# Shaping a minibinder against a GyrI-like protein

The target, a GyrI-like domain-containing protein from Caldilineaceae: MTTETVQIVMLEPMRVASAWAFGPNPEEMAWQKLVAWAEAHGLLSTGHRIFGFNNPNPSAGSPNYGYEYWLTVDAGVVPDGDIRVIDVPGGRYAVLEADVTGDYGAKIPAAWQRLDSWVATSTHRHGAHQWLEEHTLDGVPFAFYYPITE

The starting minibinder, 75 residues long: MSFSSSSSSSSSEELLEEVKELAREYADVQPGREEQLDMFYEEYLSGEIDVSEEEFQEILRKFADYLEEFLAAKQ

The two are predicted to dock like this:
Amino acid sequence: MTTETVQIVMLEPMRVASAWAFGPNPEEMAWQKLVAWAEAHGLLSTGHRIFGFNNPNPSAGSPNYGYEYWLTVDAGVVPDGDIRVIDVPGGRYAVLEADVTGDYGAKIPAAWQRLDSWVATSTHRHGAHQWLEEHTLDGVPFAFYYPITE
Amino acid sequence: MSFSSSSSSSSSEELLEEVKELAREYADVQPGREEQLDMFYEEYLSGEIDVSEEEFQEILRKFADYLEEFLAAKQ
Repeated sequence: MTTETVQIVMLEPMRVASAWAFGPNPEEMAWQKLVAWAEAHGLLSTGHRIFGFNNPNPSAGSPNYGYEYWLTVDAGVVPDGDIRVIDVPGGRYAVLEADVTGDYGAKIPAAWQRLDSWVATSTHRHGAHQWLEEHTLDGVPFAFYYPITE
Repeated sequence: MSFSSSSSSSSSEELLEEVKELAREYADVQPGREEQLDMFYEEYLSGEIDVSEEEFQEILRKFADYLEEFLAAKQ
């Protein structure tokens, strides 16, 4: 069940495999890199979380932008190929779950706008850490993480 | 003072180093950006990222702007 209620969440520090791509379809390109690496390491199973974010954001007049996926991994996992393995500190987030299936192009921006408006009218302040979209194991975004301090 | 046009349109290697300095400043919040920029440059040089040098520099400026937004939030 999707909720329209914003929740305050503290993400714990995570070790992640990071797959990144730049181009006209960077989400698909980065996803393919992540899946290929995860299959090679036997990590396409439950118990792992997937996050995604633009890096850099798309801009008007350019067909090219970046997208990055993080897949949570166990402490012993080491880098391989063009997949980096990094420790990220986590942080405090305002989180909105939303059902964006059926129209990603309209529903994802709408979810972020609702979350941005909620934070703007709250006592929370924008944090310096990376905003995130959490994805199912099938790569479907379902939760949106706005970084906050406090 | 910087030179007028050459400073404002720094060479690709010079601009890359400027962005990497921002990435190093941000690394205590999120590591890995500097390595990613090095990989991006290697892909540009190899032709895997097929863009003009002018477009490559524009992309580097977008990375810098993005990092500066994150760094400003640390204040």

The site spans target strands carrying the aromatic Trp20, Phe22 and Trp70 and the polar Asn55, Glu68 and Arg84, along with loops around Asn57, Asp82 and Ala128. Every structure and every effect on binding described here comes from computation, not experiment. Each mutant is made from the best design so far, initially the starting sequence, and is compared with it.

## The aromatic patch and its rim

What happens when Phe40→Tyr adds a hydroxyl to the binder's second helix?

The mutant is predicted to bind worse. Phe40 rests against target Trp20 and Phe22. Tyrosine hydrogen-bonds to Trp20 but leaves Phe22, and binder Phe63 loses contact with target Trp20 and Pro56. The new bond apparently does not repay the lost packing.

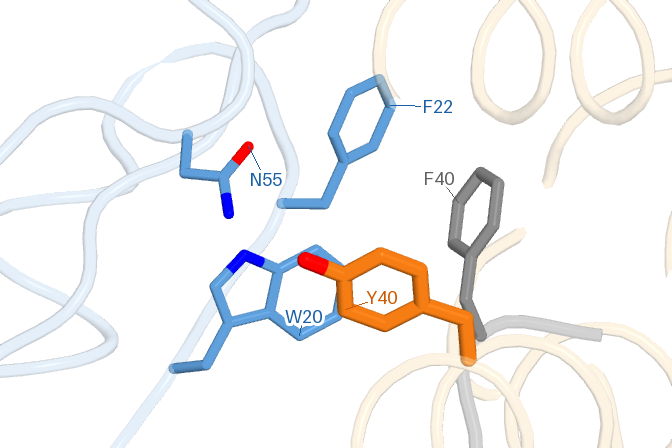
Phe40→Tyr beside target Trp20, Phe22 and Asn55, with the old side chain gray, the new one orange and target residues blue. Dashes in these pictures mark polar contacts in a single prediction; the text follows the consensus of the predictions, so the two can differ.

How does Gln30→Ser fare together with Glu43→Arg?

The modelled interface deteriorates. In the loop after the binder's first helix, Ser30 gives up a faint contact with target Gln130. In the second helix, Arg43 trades marginal contacts with target Trp20 and Lys33 for a salt bridge to Asp82. Either edit could be responsible.

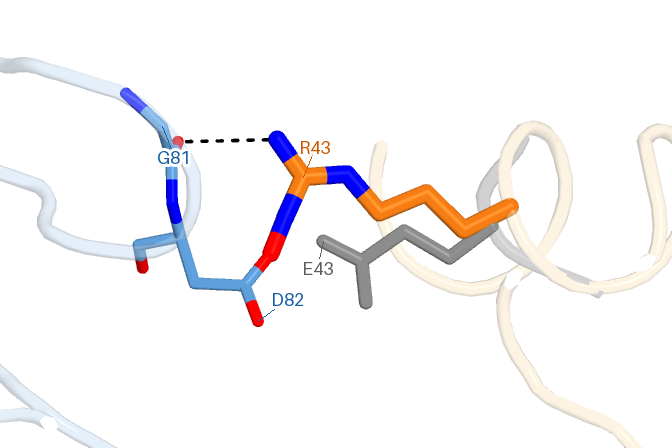
Glu43→Arg near target Gly81 and Asp82, with the old binder laid onto the new pose.

What does Gln30→Glu do?

Predicted binding is far worse, and the binder finds no reliable placement. Gln30 only grazes target Gln130, so its contacts explain little. Because glutamate has nearly the same shape, the added negative charge is the likely problem.

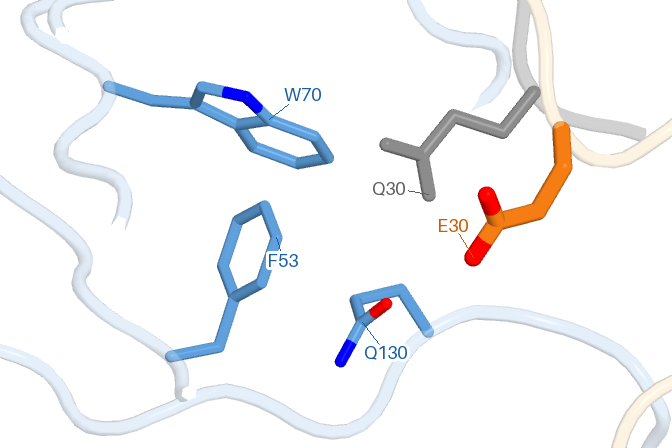
Gln30→Glu laid onto the earlier pose, near target Phe53, Trp70 and Gln130.

What comes of Glu55→Gln with Phe63→Gln, both in the third helix?

The pair is predicted to bind worse. Binder Phe63 lies against target Trp20, Asn55 and Pro56, whereas Gln63 offers just a hydrogen bond to Asn55. Binder Gln55 drops weak contacts with target Ser62 and Asn64. Losing the ring plausibly matters, but its effect is not isolated.

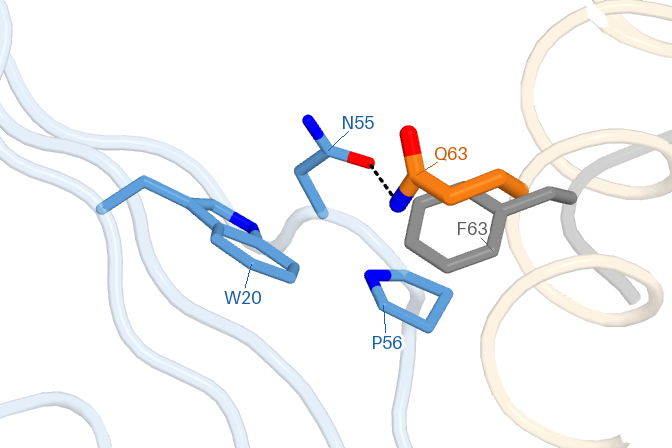
Phe63→Gln beside target Trp20, Asn55 and Pro56.

What if Glu55→Lys reverses a charge?

The modelled interface gets worse. Binder Glu55 brushes target Ser62 and Asn64, while lysine makes no lasting contact. Such light contacts do not fully explain the result.

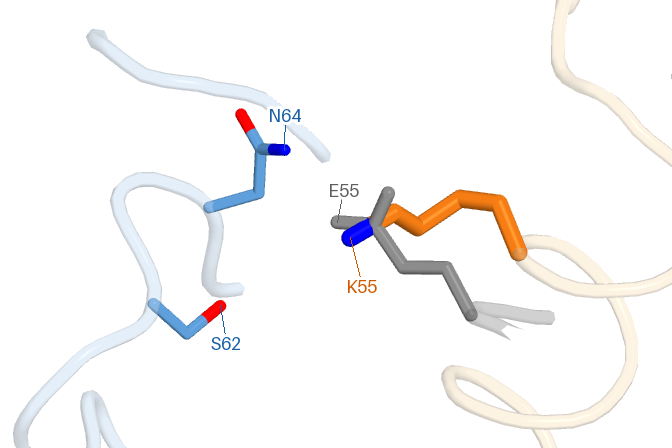
Glu55→Lys near target Ser62 and Asn64.

How does Phe70→Leu affect the far end of the third helix?

It weakens predicted binding. The ring covers target Ala128, His129, Gln130 and Trp131, but leucine only skims the first two. Binder Arg33, Met39 and Phe63 also lose contacts, suggesting that in this design the ring helps seat the whole binder.

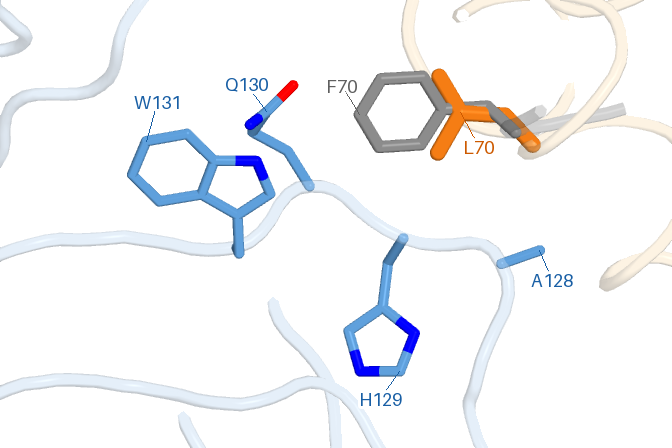
Phe70→Leu beside target Ala128, His129, Gln130 and Trp131.

## The polar centre and its surroundings

What follows from Gln36→Ala with Ile49→Thr?

The modelled interface deteriorates sharply, leaving no dependable pose. Gln36, in the second helix, leans on target Trp20 and hydrogen-bonds to Asn55 and Glu68, bonds that alanine's side chain cannot make. Ile49, in a binder loop, touches target Phe22, and threonine is smaller and more polar. Both edits may contribute.

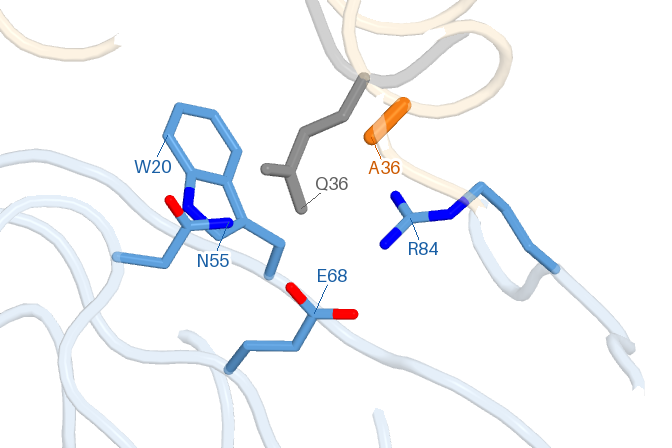
Gln36→Ala among target Trp20, Asn55, Glu68 and Arg84.

What is the effect of Arg33→Asn, early in the second helix?

This mutant is predicted to bind far worse. Arg33 forms a salt bridge with target Glu68 and a hydrogen bond with Gln130. Asparagine hardly reaches target Asn55 and may be too short to secure a partner. Binder Gln36 gains a bond to target Arg84, while Phe70 slips off target His129.

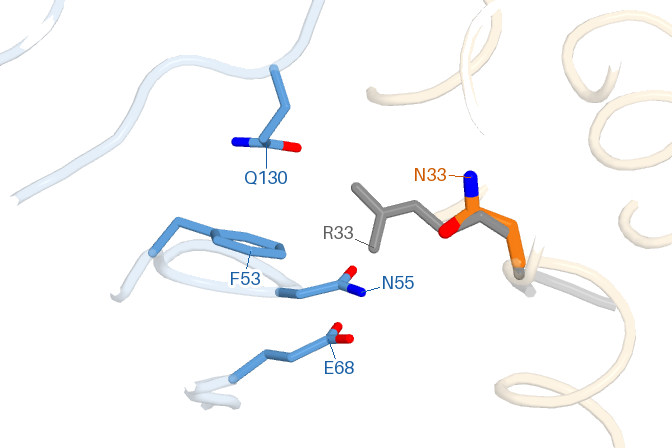
Arg33→Asn near target Phe53, Asn55, Glu68 and Gln130.

And Arg33→Phe combined with Ile49→Ala?

Predicted binding falls steeply, and no trustworthy pose emerges. Phenylalanine cannot hydrogen-bond to arginine's polar partners, and alanine removes most of the side chain that meets target Phe22. Either could account for the loss.

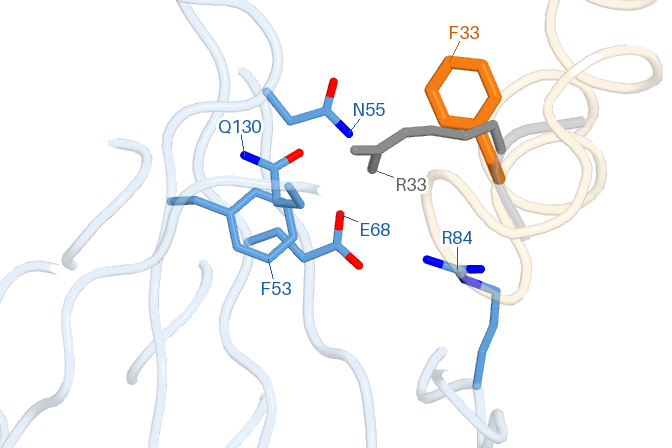
Arg33→Phe laid onto the earlier pose, near target Asn55, Glu68, Arg84 and Gln130.

How does Arg33→Tyr compare with the best design so far?

It is predicted to bind much worse. Tyrosine keeps a hydrogen bond to target Gln130 but cannot form the Glu68 salt bridge. Binder Met39 and Phe70 lose target Asp82 and His129, respectively. A rigid ring may fit poorly in this polar spot.

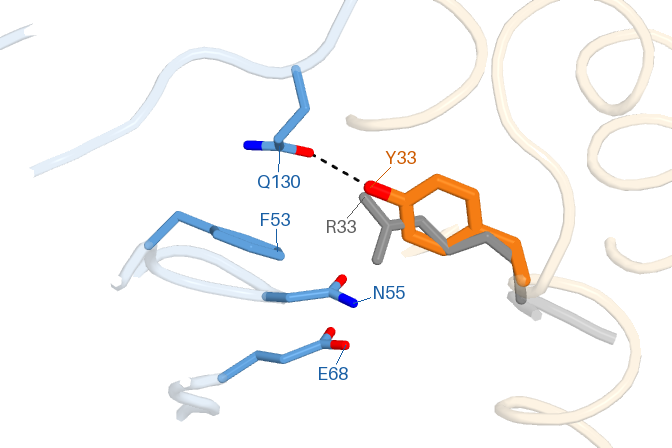
Arg33→Tyr near target Phe53, Asn55, Glu68 and Gln130.

What does Gln30→Met bring to the binder's loop?

Predicted binding stays about the same. Methionine replaces a glancing contact with target Gln130 by hydrophobic packing against Trp70 and Val88. Meanwhile, binder Arg33 loses its salt bridge and Met39 leaves target Asp82, so gains and losses may cancel. The edit is not kept.

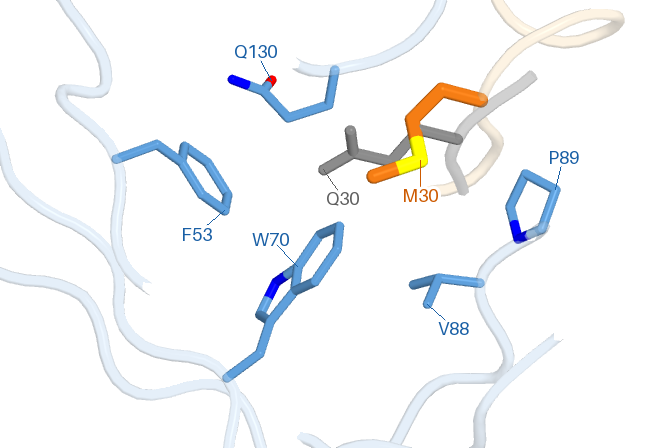
Gln30→Met among target Phe53, Trp70, Val88, Pro89 and Gln130.

What happens with Glu35→Pro plus Glu55→Lys?

The modelled interface becomes far worse, with no convincing pose. Both glutamates are peripheral, Glu35 lying near target Arg84. Lys55 is already unfavorable alone, and proline, lacking a backbone amide hydrogen, may add to the damage by distorting the second helix.

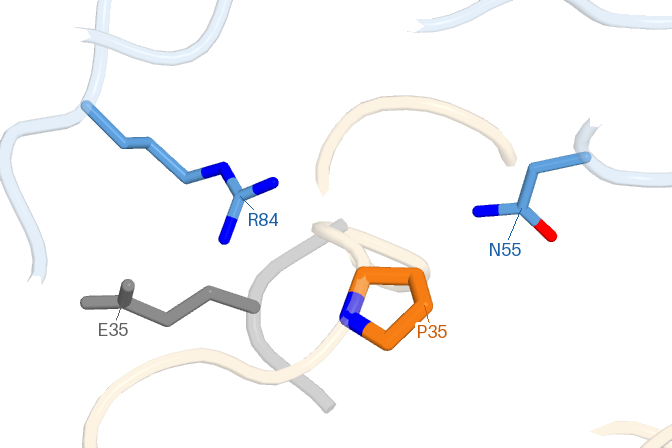
Glu35→Pro laid onto the earlier pose, near target Asn55 and Arg84.

What about Arg33→Gln together with Tyr66→Gln?

The mutant is predicted to bind far better and becomes the best design so far, carrying both edits forward. Gln33 hydrogen-bonds to target Asn55 in place of Glu68 and Gln130. In the third helix, Tyr66 lies along target Asn55 to Asn57 and bonds to Gln130, Trp131 and the Asn54 backbone. Gln66 keeps the Pro56 contact and bonds to both the backbone and side chain of target Asn57.

Nearby, binder Gln36 switches a hydrogen bond from target Asn55 to Arg84, and Gln30 settles against target Gln130, though binder Phe63 and Phe70 lose some packing. Flexible amides, which both donate and accept hydrogen bonds, seem to suit the target's asparagines. Neither edit can be credited alone, but this combination does not need the Glu68 salt bridge.

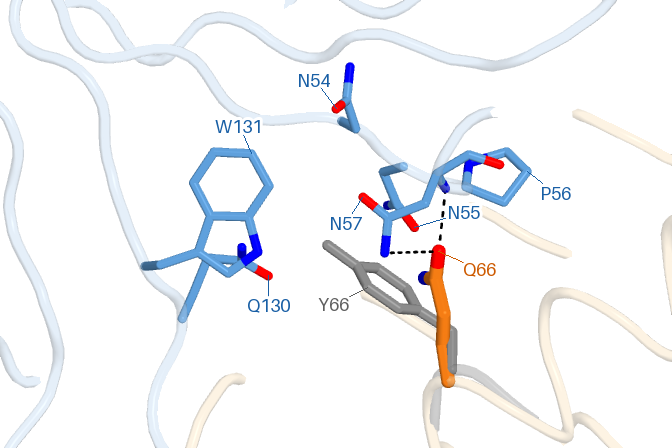
Tyr66→Gln beside target Asn54, Asn55, Pro56, Asn57, Gln130 and Trp131.

## Around target Trp70 and Ala128

How do Tyr26→Phe and Pro31→Ser change things?

The modelled interface deteriorates greatly. Tyr26, in the first helix, hydrogen-bonds to the backbone of target Ala128, while phenylalanine lacks the hydroxyl and holds no contact. In the loop, Ser31 swaps proline's packing against target Ile86 for a bond to the Asp87 backbone. Binder Gln30 and Gln33 also lose their links to target Gln130 and Asn55. The missing hydroxyl, a floppier loop or both may be responsible.

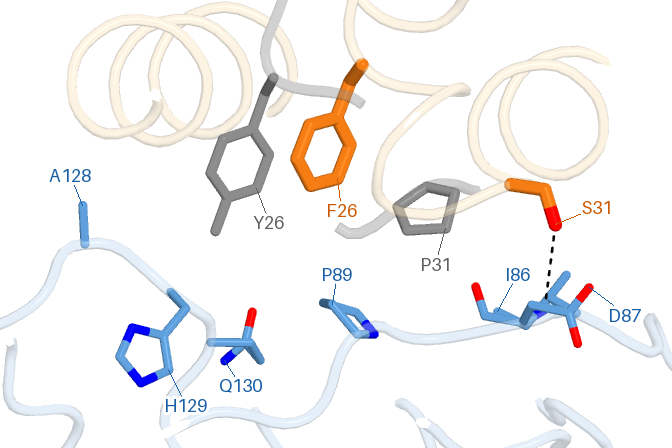
Pro31→Ser and Tyr26→Phe with target Ile86, Asp87, Ala128 and Gln130.

What results from Gln30→Met paired with Ala73→Lys?

There is little change in predicted binding, and neither edit is retained. Met30 adds target Phe53 to the existing Trp70 and Gln130 contacts. Lys73, ending the third helix, reaches target His126 as well as Ala128. Binder Phe40 gains target Phe22, but Val29 loses target Ala128. Wider contact does not by itself improve the prediction.

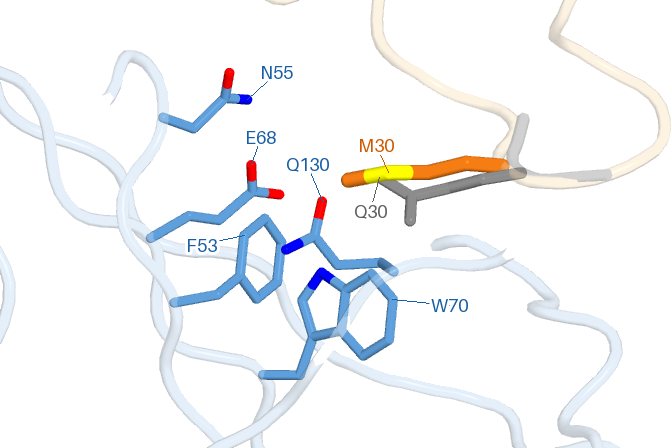
Gln30→Met near target Phe53, Trp70 and Gln130.

## Around target Trp20, Phe22 and Arg84

What does the shorter side chain of Gln36→Thr do?

The modelled interface improves, and the edit joins the best design so far. Threonine preserves the packing against target Trp20 and the hydrogen bond to Arg84. Binder Glu35 now rests on Arg84 in place of Gln36 and Met39, and binder Phe40 regains target Phe22. A compact polar residue may let the helix sit more snugly.

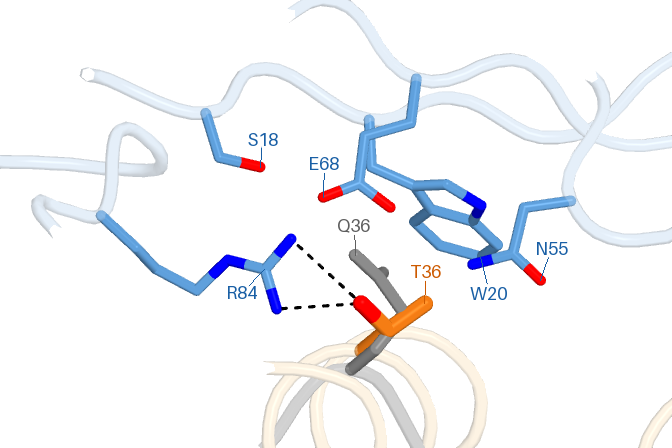
Gln36→Thr among target Ser18, Trp20, Asn55, Glu68 and Arg84.

How does Met39→Arg fare with Ile59→Val?

The mutant is predicted to bind about as well and is not adopted. Arg39, in the second helix, keeps methionine's contacts with target Trp20 and Asp82 and adds a salt bridge to Asp82. It also approaches the positive target Lys33, which may offset the gain. Val59, in the third helix, touches target Phe22 as isoleucine does.

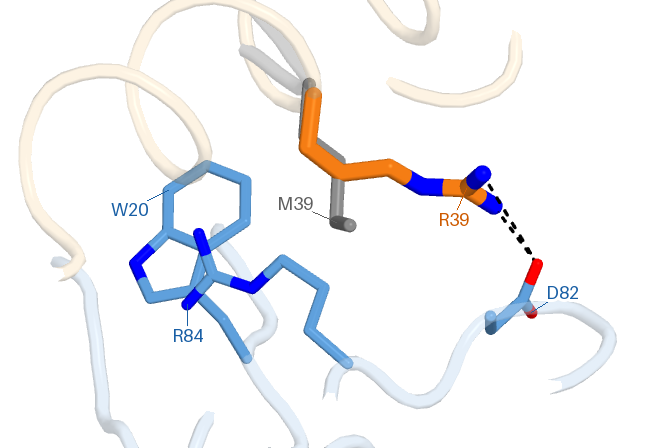
Met39→Arg beside target Trp20, Asp82 and Arg84.

What if Ile59→Val comes with Phe70→Val?

Predicted binding is essentially level, so the pair is set aside. Val59 still meets target Phe22. Phe70 by now only grazes target Ala128 and Gln130, which may explain why valine, resting on Ala128, can stand in for it. Contacts also shift around the binder's loop: Gln30 replaces Tyr26 in bonding to the target Ala128 backbone, and Pro31 gains target Trp70 and Val88.

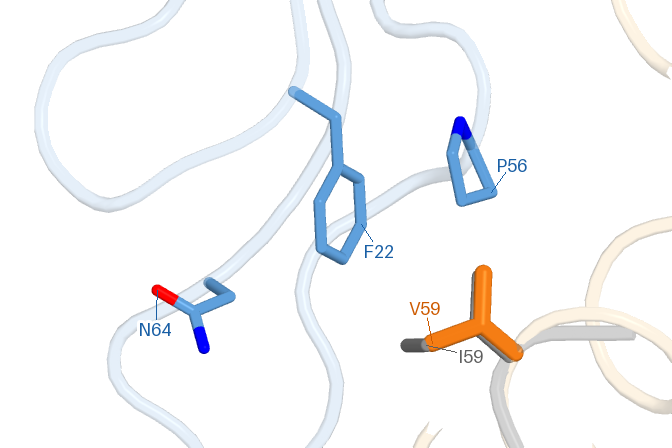
Ile59→Val in the double mutant, near target Phe22, Pro56 and Asn64.

What does Ile59→Val do alone?

The modelled interface is about as good as before, and isoleucine stays. Both branched hydrophobic side chains reach target Phe22, so the extra carbon seems to matter little.

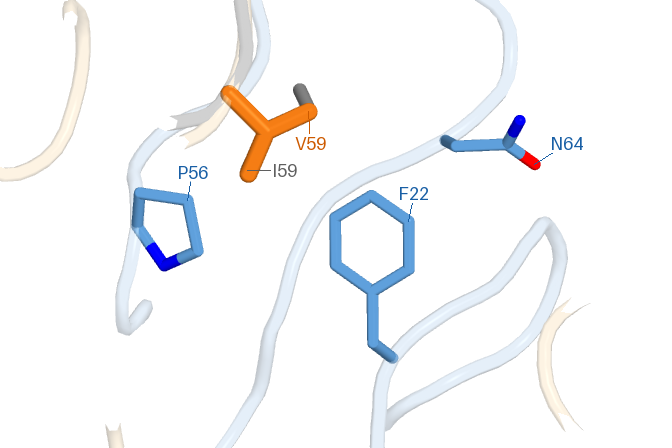
Ile59→Val near target Phe22, Pro56 and Asn64.

## The whole interface

The best design overall carries Arg33→Gln, Gln36→Thr and Tyr66→Gln. Its interface is modelled with confidence, and it is predicted to bind far better than the start.

Its sequence: MSFSSSSSSSSSEELLEEVKELAREYADVQPGQEETLDMFYEEYLSGEIDVSEEEFQEILRKFADQLEEFLAAKQ

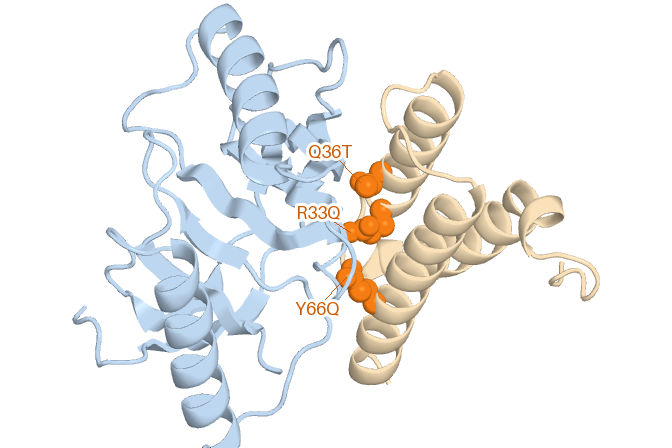
The final complex, with the target pale blue, the binder pale orange and the side chains that differ from the start as orange spheres.

What does this target want from a binder?

The predictions favor neutral hydrogen-bonding side chains at the centre: binder Gln33 and Gln66, introduced together, for target Asn55 and Asn57, and compact Thr36 for target Arg84 and Trp20. Around these they favor hydrophobic cover, with binder Met39, Phe40, Ile49 and Ile59 over the target's Trp20 and Phe22 patch, and Phe63 against target Asn55 and Pro56. They also support retaining binder Glu55, and Tyr26 with Pro31. Position 59 tolerates valine, as does position 70 once its ring has little contact, although leucine there is unfavorable in the starting design.

The predictions discourage tyrosine at binder position 40, glutamate at 30, asparagine or tyrosine at 33, lysine at 55 and probably proline at 35. Neither mutant that adds a salt bridge to target Asp82 improves predicted binding, so a new contact is best judged alongside what changes elsewhere in the interface.